The starting design was a nanobody set against a bacterial alpha-L-rhamnosidase, possibly a single domain of the enzyme. All structures and changes in binding described here came from computation, not experiment.

Target sequence: MKVSQLRCEYLDNPLGIDEREPRLSWIVTSEARGQRQTAYQIRVASDIDKLLSGKADLWDSGKVASDETVNVVYQGKPLVSRQRCFWQVRVWDKNSNVSKWSSSARWSMGLLNKEDWQSE

Starting nanobody: QVQLVESGGALVQPGGSLRLSCAASGFTDPPDNLRWYRQAPGKEREWVAGMLADQGITSYEDSVKGRFTISRDDARNTVYLQMNSLKPEDTAVYYCNVDGYGNYWGQGTQVTVSS

Predicted starting complex, target first:
């Protein structure tokens, strides 16, 4: 089972997201007939070095029993203006086999407070 | 039965070079999320270098940037760490790590940088 097409607010690697708790999504594919996702794990880091070191400083969901691959709301540390986010997901199938971690994806936050708009 | 076996650790003088190898076997899919860690005496294990091999993304801890290079062989079963311009503070046991289906570690290889 493979994971691809990671999206944030249904966009590929977006910049300037205004939603403080953005919705994450991905696509799962398998050559095996009747396979489906039964769980996922998301990890999110503030830079690529942390993601590549396995340090999910913004969010590690742990294993979540779910067949959802869309509308998965970010539930990590509160995001700040201009925050950069790098993330991966892995999934479990019907047989409890876990996939590899996905390719890395990213998003960034926009200006989330009115004061961020003024002094620059 | 997943196995990671490091080799190439040695005693070298400051300014010297070493290449560490990590032989990976027992994976159903070639490993992609590849890392090197090190642990100096009396210190916590620390991340040194990582790659997402299929995306071609590499990253390094600040103190080794420009001196160390992580790579994978064409057969996708051996991970390397090329270490140049070695310093005494690089003295540590170096560990290979694969993060994917599970979190797998090798046994470590000792690197000693001393005059």
């Amino acid at each position: 089972m493979k994971v691809s097409q990671l999206r944030c607010e249904y966009l590929d690697n977006p910049l300037g997201i205004d939603e403080r708790e953005p919705r994450l999504s991905w696509i799962v594919t398998s050559e095996a007939r009747g396979q489906r996702q039964t769980a996922y794990q998301i990890r999110v880091a503030s830079d690529i070095d942390k993601l590549l070191s396995g340090k999910a400083d913004l969010w590690d969901s742990g294993k979540v029993a779910s067949d959802e691959t869309v509308n998965v709301v970010y539930q990590g540390k509160p995001l700040v203006s201009r925050q950069r986010c790098f993330w991966q997901v892995r999934v479990w199938d019907k047989n409890s086999n876990v996939s590899k971690w996905s390719s890395s994806a990213r998003w960034s936050m926009g200006l989330l407070n009115k004061e961020d708009w003024q002094s620059e | 039965q997943v196995q990671l076996v490091e080799s190439g650790g040695a005693l070298v003088q400051p300014g010297g070079s070493l290449r560490l190898s990590c032989a990976a076997s027992g994976f159903t899919d070639p490993p992609d999320n590849l890392r090197w860690y090190r642990q100096a005496p009396g210190k916590e294990r620390e991340w040194v270098a990582g790659m997402l091999a299929d995306q071609g993304i590499t990253s390094y801890e600040d103190s080794v940037k420009g001196r160390f290079t992580i790579s994978r062989d064409d057969a996708r079963n051996t991970v390397y760490l090329q270490m140049n311009s070695l310093k005494p503070e690089d003295t540590a046991v170096y560990y290979c790590n694969v993060d994917g289906y599970g979190n797998y570690w090798g046994q470590g290889t000792q690197v000693t940088v001393s005059s």

Residues are numbered sequentially along each chain, not by an antibody scheme. The nanobody's Arg35, Tyr37, Trp47 and CDR2 covered a short target helix running from Ile48 to Ser53. All three CDRs reached the target loop from Val98 to Ser104, while CDR3 also met the target's strand residues Arg43 and Arg90. Each mutant was made from the best design so far, called the template, and compared with it.

The first mutant combined G50R in CDR2 with G100F in CDR3 and was predicted to impair binding severely. Binder Gly50 had grazed target Leu52, and binder Gly100 had made a backbone hydrogen bond to target Arg90. The mutant could not be placed reliably. Crowding by either large side chain was plausible, but their effects could not be separated.

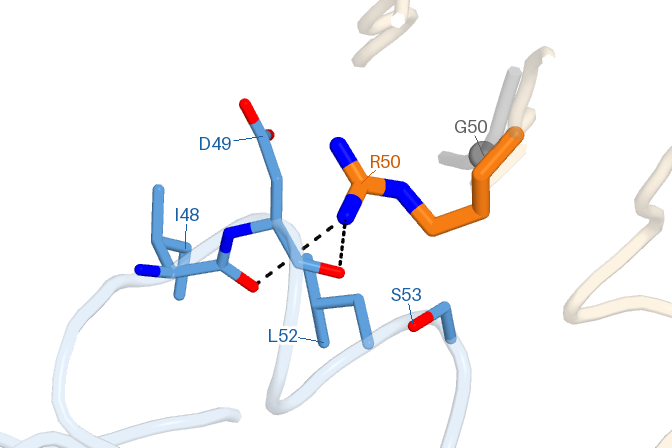
G50R near target Ile48, Asp49, Leu52 and Ser53, with the old side chain gray, the new one orange and target residues blue. Throughout, dashed lines are the polar contacts of just the one model drawn; some don't hold up in repeat predictions, and the text doesn't count them.

D99L with Y101F, both in CDR3, was predicted to diminish binding sharply. Binder Asp99 had formed a salt bridge with target Arg43 and a hydrogen bond to target Trp101, while binder Tyr101 lay against target Val98, Ser99 and Lys100. The replacements removed a carboxylate and a hydroxyl together, and no dependable complex emerged to show which mattered.

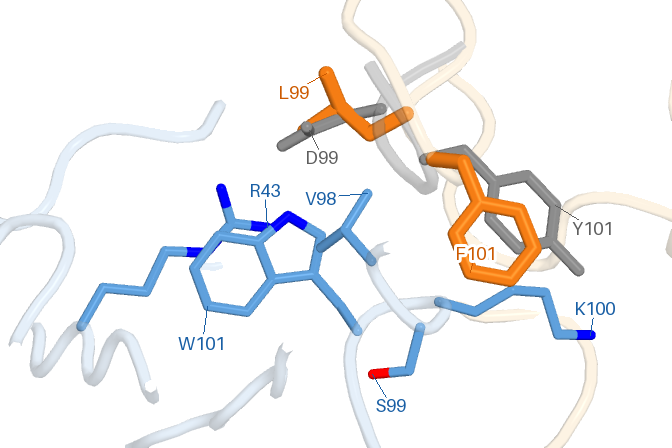
D99L and Y101F laid onto the template's pose, with target Arg43 and Val98 to Trp101.

R35N in CDR1 and L52Q in CDR2 were together predicted to improve binding. Binder Asn35 kept the arginine's hydrogen bond to the target Leu52 backbone, giving up its packing on the helix and its like-charge approach to target Arg43. Binder Leu52 had rested against target Leu52, whereas Gln52 lay along target Ser103 and hydrogen-bonded to the backbones of Ser102 and Ser104 and the Ser104 side chain. An amide suited this serine-rich stretch, although the pairing left the credit uncertain. This mutant became the template.

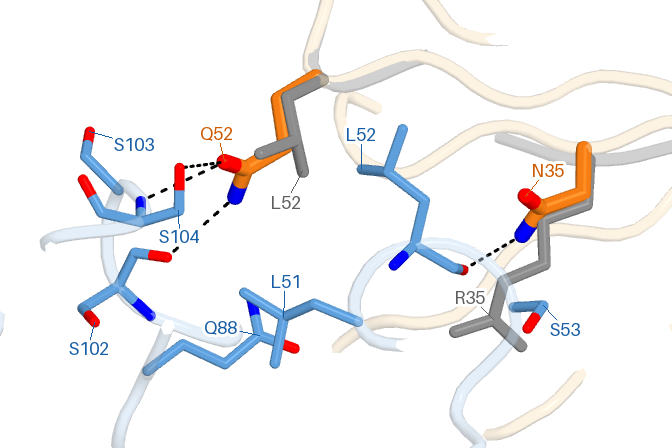
R35N and L52Q with target Leu52, Ser53 and Ser102 to Ser104.

For N35S with D99I, the prediction was greatly impaired binding. Serine shortened the binder side chain that had reached the target Leu52 backbone, and isoleucine could not reproduce the polar bonds to target Arg43 and Trp101. Without a trustworthy arrangement of the chains, neither could be singled out.

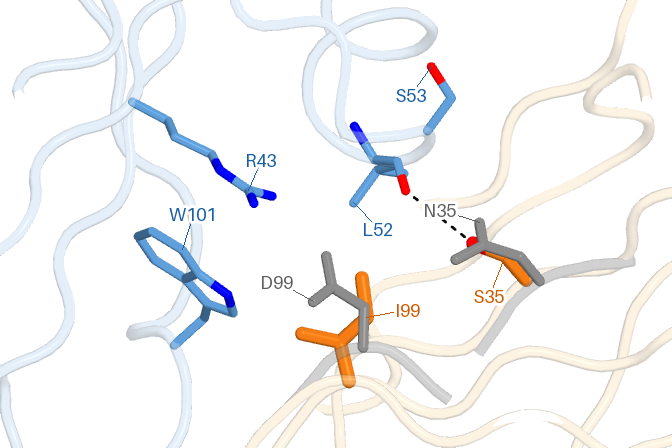
N35S and D99I with target Arg43, Leu52, Ser53 and Trp101.

G100Y alone was predicted to diminish binding substantially. The tyrosine leaned on target Lys100, and the glycine's backbone bond to target Arg90 disappeared. Binder Asp29 and Asp32 gained salt bridges to that lysine, while binder Asn35 and Ile57 lost contacts with the helix. The ring may have been too bulky here, though the contacts did not clearly explain so large a loss.

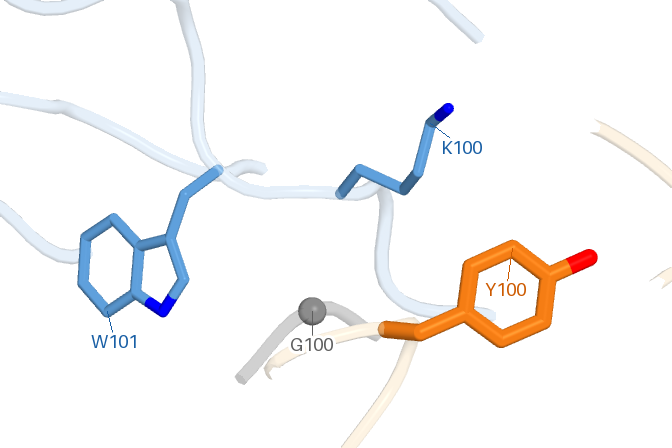
G100Y beside target Lys100 and Trp101.

Pairing N33L in CDR1 with D99R was predicted to impair binding heavily. Binder Asn33 had only brushed target Gln88 and Trp101. An arginine at binder position 99 would have faced target Arg43 with a like charge, a possible cause, but the mutant's placement was too uncertain to tell.

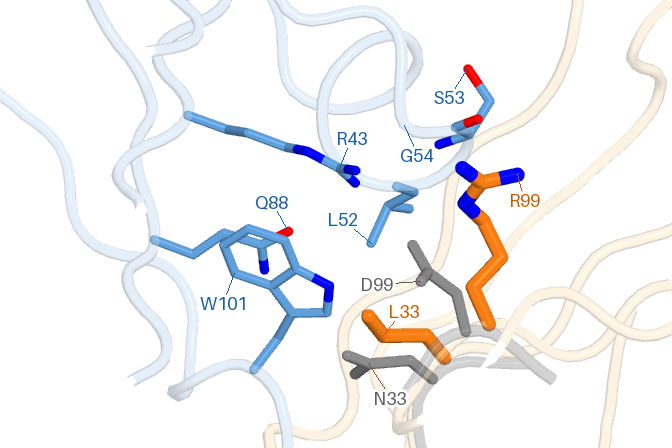
N33L and D99R with target Arg43, Gln88 and Trp101.

The single replacement N33E was also predicted to diminish binding drastically, and it yielded no reliable complex. The asparagine's faint contacts with target Gln88 and Trp101 did not account for this. Perhaps the site had little room for a longer side chain.

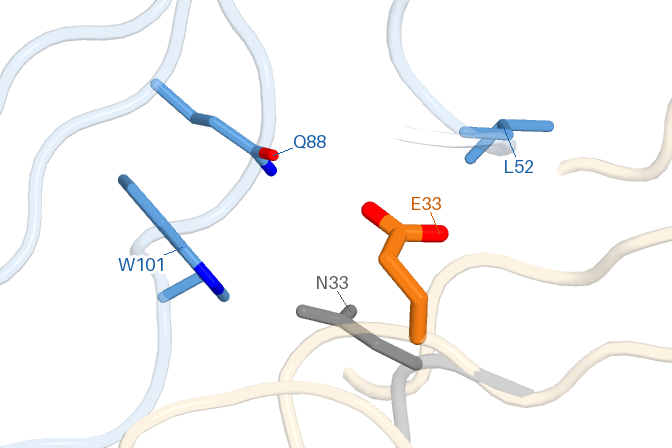
N33E laid onto the template's pose, near target Leu52, Gln88 and Trp101.

G100D was predicted to boost binding. In place of the glycine's bond to target Arg90, the aspartate sat against target Lys100 and hydrogen-bonded to the target Trp101 backbone. Binder Asp32 gained a salt bridge to the lysine and binder Asp54 a hydrogen bond to target Ser103. The Asp32 bridge, like the loss of helix contacts by binder Asn35 and Ile57, had also appeared with G100Y. The advantage therefore more likely came from a small acidic side chain that could bond to the loop beside a positive charge. G100D was carried forward.

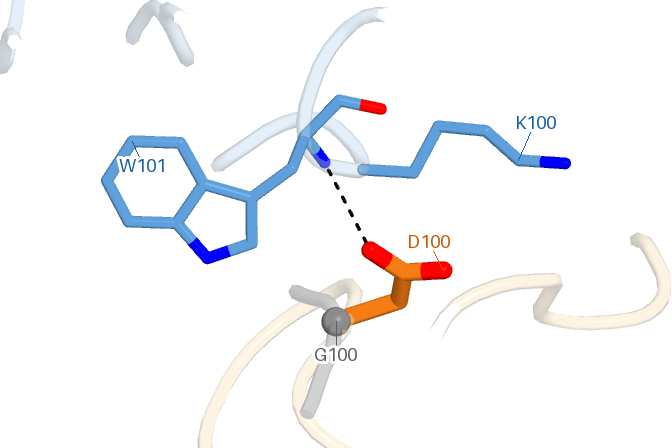
G100D beside target Lys100 and Trp101.

D99Y was predicted to leave binding about the same. The aspartate's salt bridge to target Arg43 and hydrogen bonds to target Trp101 gave way to a ring resting against target Arg43 and Gly54. New polar contacts, from binder Asp29, Asn33 and Asn35 to target Lys100, Gln88 and Leu52 respectively, may have compensated. The salt bridge was apparently dispensable in this setting, but the template stayed.

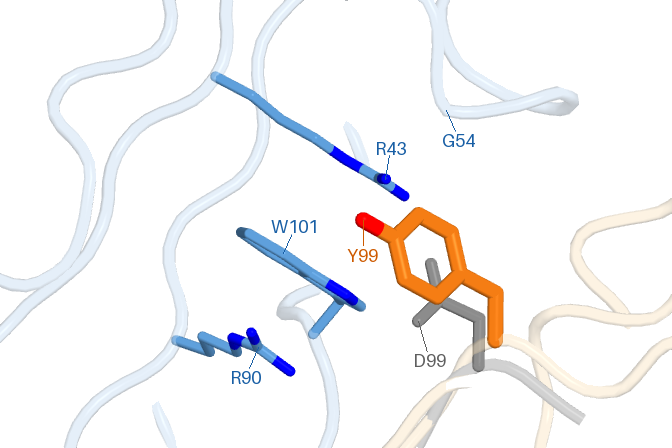
D99Y among target Arg43, Gly54, Arg90 and Trp101.

With D99E, predicted binding was again essentially unchanged. Glutamate preserved the salt bridge to target Arg43 and the backbone bond to target Trp101, losing the side-chain bond to that tryptophan, while binder Tyr101 gained a backbone bond to target Ser99. The longer acid seemed an even trade and was not kept.

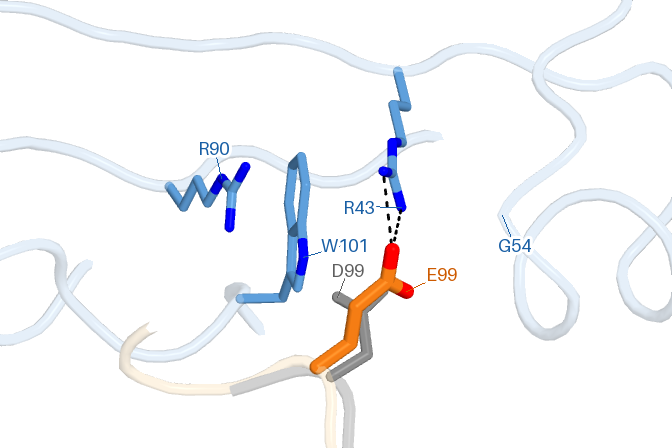
D99E among target Arg43, Gly54, Arg90 and Trp101.

Y101T was predicted to impair binding. The tyrosine had covered target Ser99 and Lys100, whereas threonine touched target Val98 and Lys100 and made a backbone bond to target Arg90. Binder Asp99 and Asp100 each lost a hydrogen bond to target Trp101, suggesting that the ring had helped hold CDR3 in position.

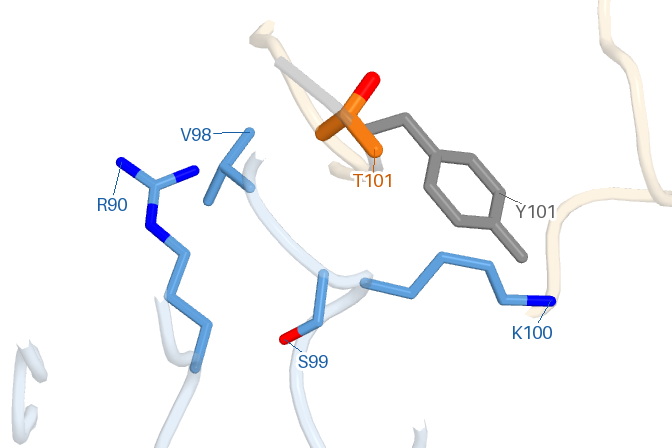
Y101T with target Arg90 and Val98 to Lys100.

N35R, which restored the starting residue, was predicted to improve binding. Binder Asn35 had by then been only skimming target Leu52. Arginine bonded to that residue's backbone and lay across target Leu52 and Ser53, apparently outweighing its proximity to the positive target Arg43. Binder Asn33, Gln52 and Ile57 also gained packing against target Trp101, Ser103 and Leu52 respectively. This hinted that L52Q had driven the earlier paired gain, though the background had since changed. The mutant became the template.

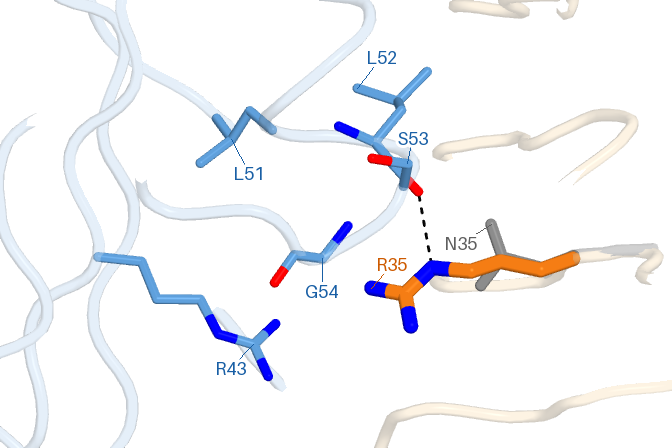
N35R with target Arg43 and Leu51 to Gly54.

Reversing a charge with D99K was predicted to diminish binding. The lysine lost the aspartate's bonds to target Arg43 and Trp101, making only glancing contact with target Arg90 and Trp101, and binder Arg35 lost its packing on the helix. Since glutamate and neutral tyrosine had been tolerated, a positive charge near the target's arginines was the likely problem.

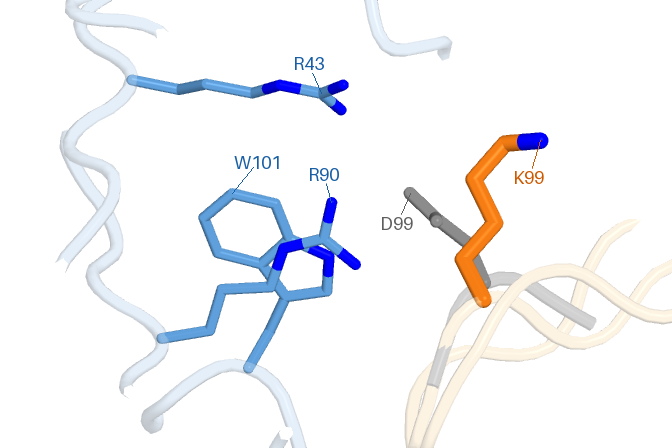
D99K with target Arg43, Arg90 and Trp101.

D32A in CDR1 together with D100P was predicted to impair binding profoundly, and the complex could not be modelled with confidence. Both acids had engaged target Lys100, binder Asp32 through a salt bridge and binder Asp100 through packing. Proline would also have removed the bond to the target Trp101 backbone and constrained CDR3. Any of these changes could have contributed.

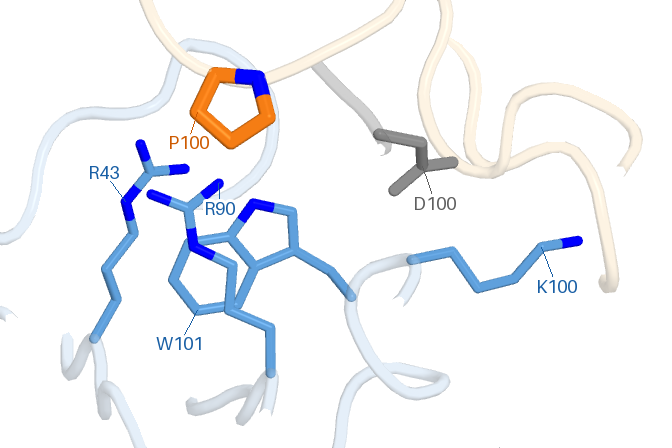
D100P laid onto the template's pose, with target Arg43, Arg90, Lys100 and Trp101.

G50Y plus D99W was predicted to diminish binding steeply. A large ring replaced the binder glycine next to target Leu52, and another replaced the acid paired with target Arg43. No credible pose resulted. Tyrosine's tolerance at binder position 99 cast some suspicion on position 50, but tryptophan is larger and was never tried alone.

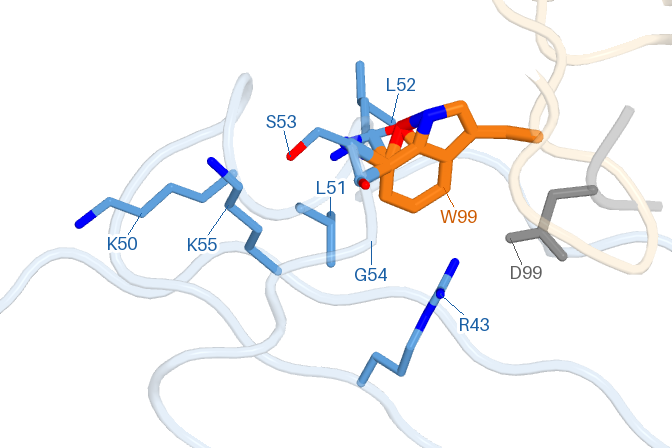
D99W with target Arg43 and Lys50 to Lys55.

T58M in CDR2 was predicted to make little difference to binding. Threonine and methionine each made only marginal contact with target Leu52, so the longer side chain seemed to add nothing, and it was not adopted.

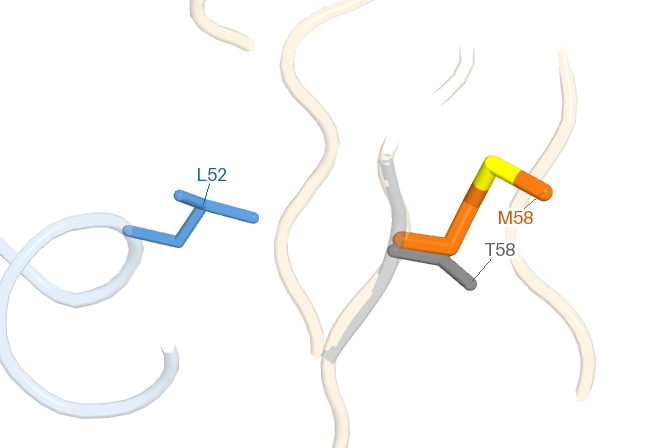
T58M near target Leu52.

The best design overall was the template reached with N35R, which differed from the start only by L52Q and G100D. It had a confidently modelled interface and was predicted to bind far better than the starting nanobody.

Final nanobody: QVQLVESGGALVQPGGSLRLSCAASGFTDPPDNLRWYRQAPGKEREWVAGMQADQGITSYEDSVKGRFTISRDDARNTVYLQMNSLKPEDTAVYYCNVDDYGNYWGQGTQVTVSS

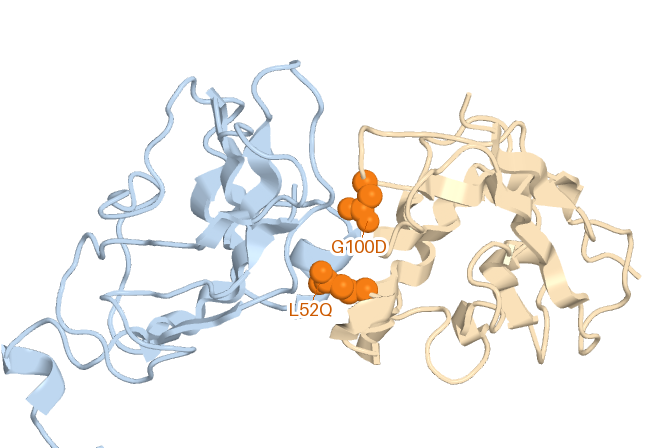
The whole final complex, with the target pale blue, the binder pale orange and side chains that differ from the start as orange spheres.

Taken together, the predictions favored a binder that held both the target's helix and its Val98 to Ser104 loop. On the helix, the long Arg35 side chain bonded to the backbone and covered target Leu52 and Ser53, supported by binder Tyr37, Trp47 and Ile57, with binder Ser59 and Lys65 engaging target Asp49. The target's Ser102 to Ser104 stretch suited polar partners, namely binder Gln52, Asp54 and Gln55. Around target Lys100 and Trp101, the predictions favored short acids at binder positions 32 and 100 and a tyrosine ring at 101. Binder position 99, facing target Arg43, accepted aspartate, glutamate or tyrosine.

The predictions disfavored lysine at binder position 99, tyrosine at 100, threonine at 101 and glutamate at 33. Bulk at binder position 50, aliphatic residues at 99 and removal of the acids beside target Lys100 also looked risky, although these were tested only in paired replacements.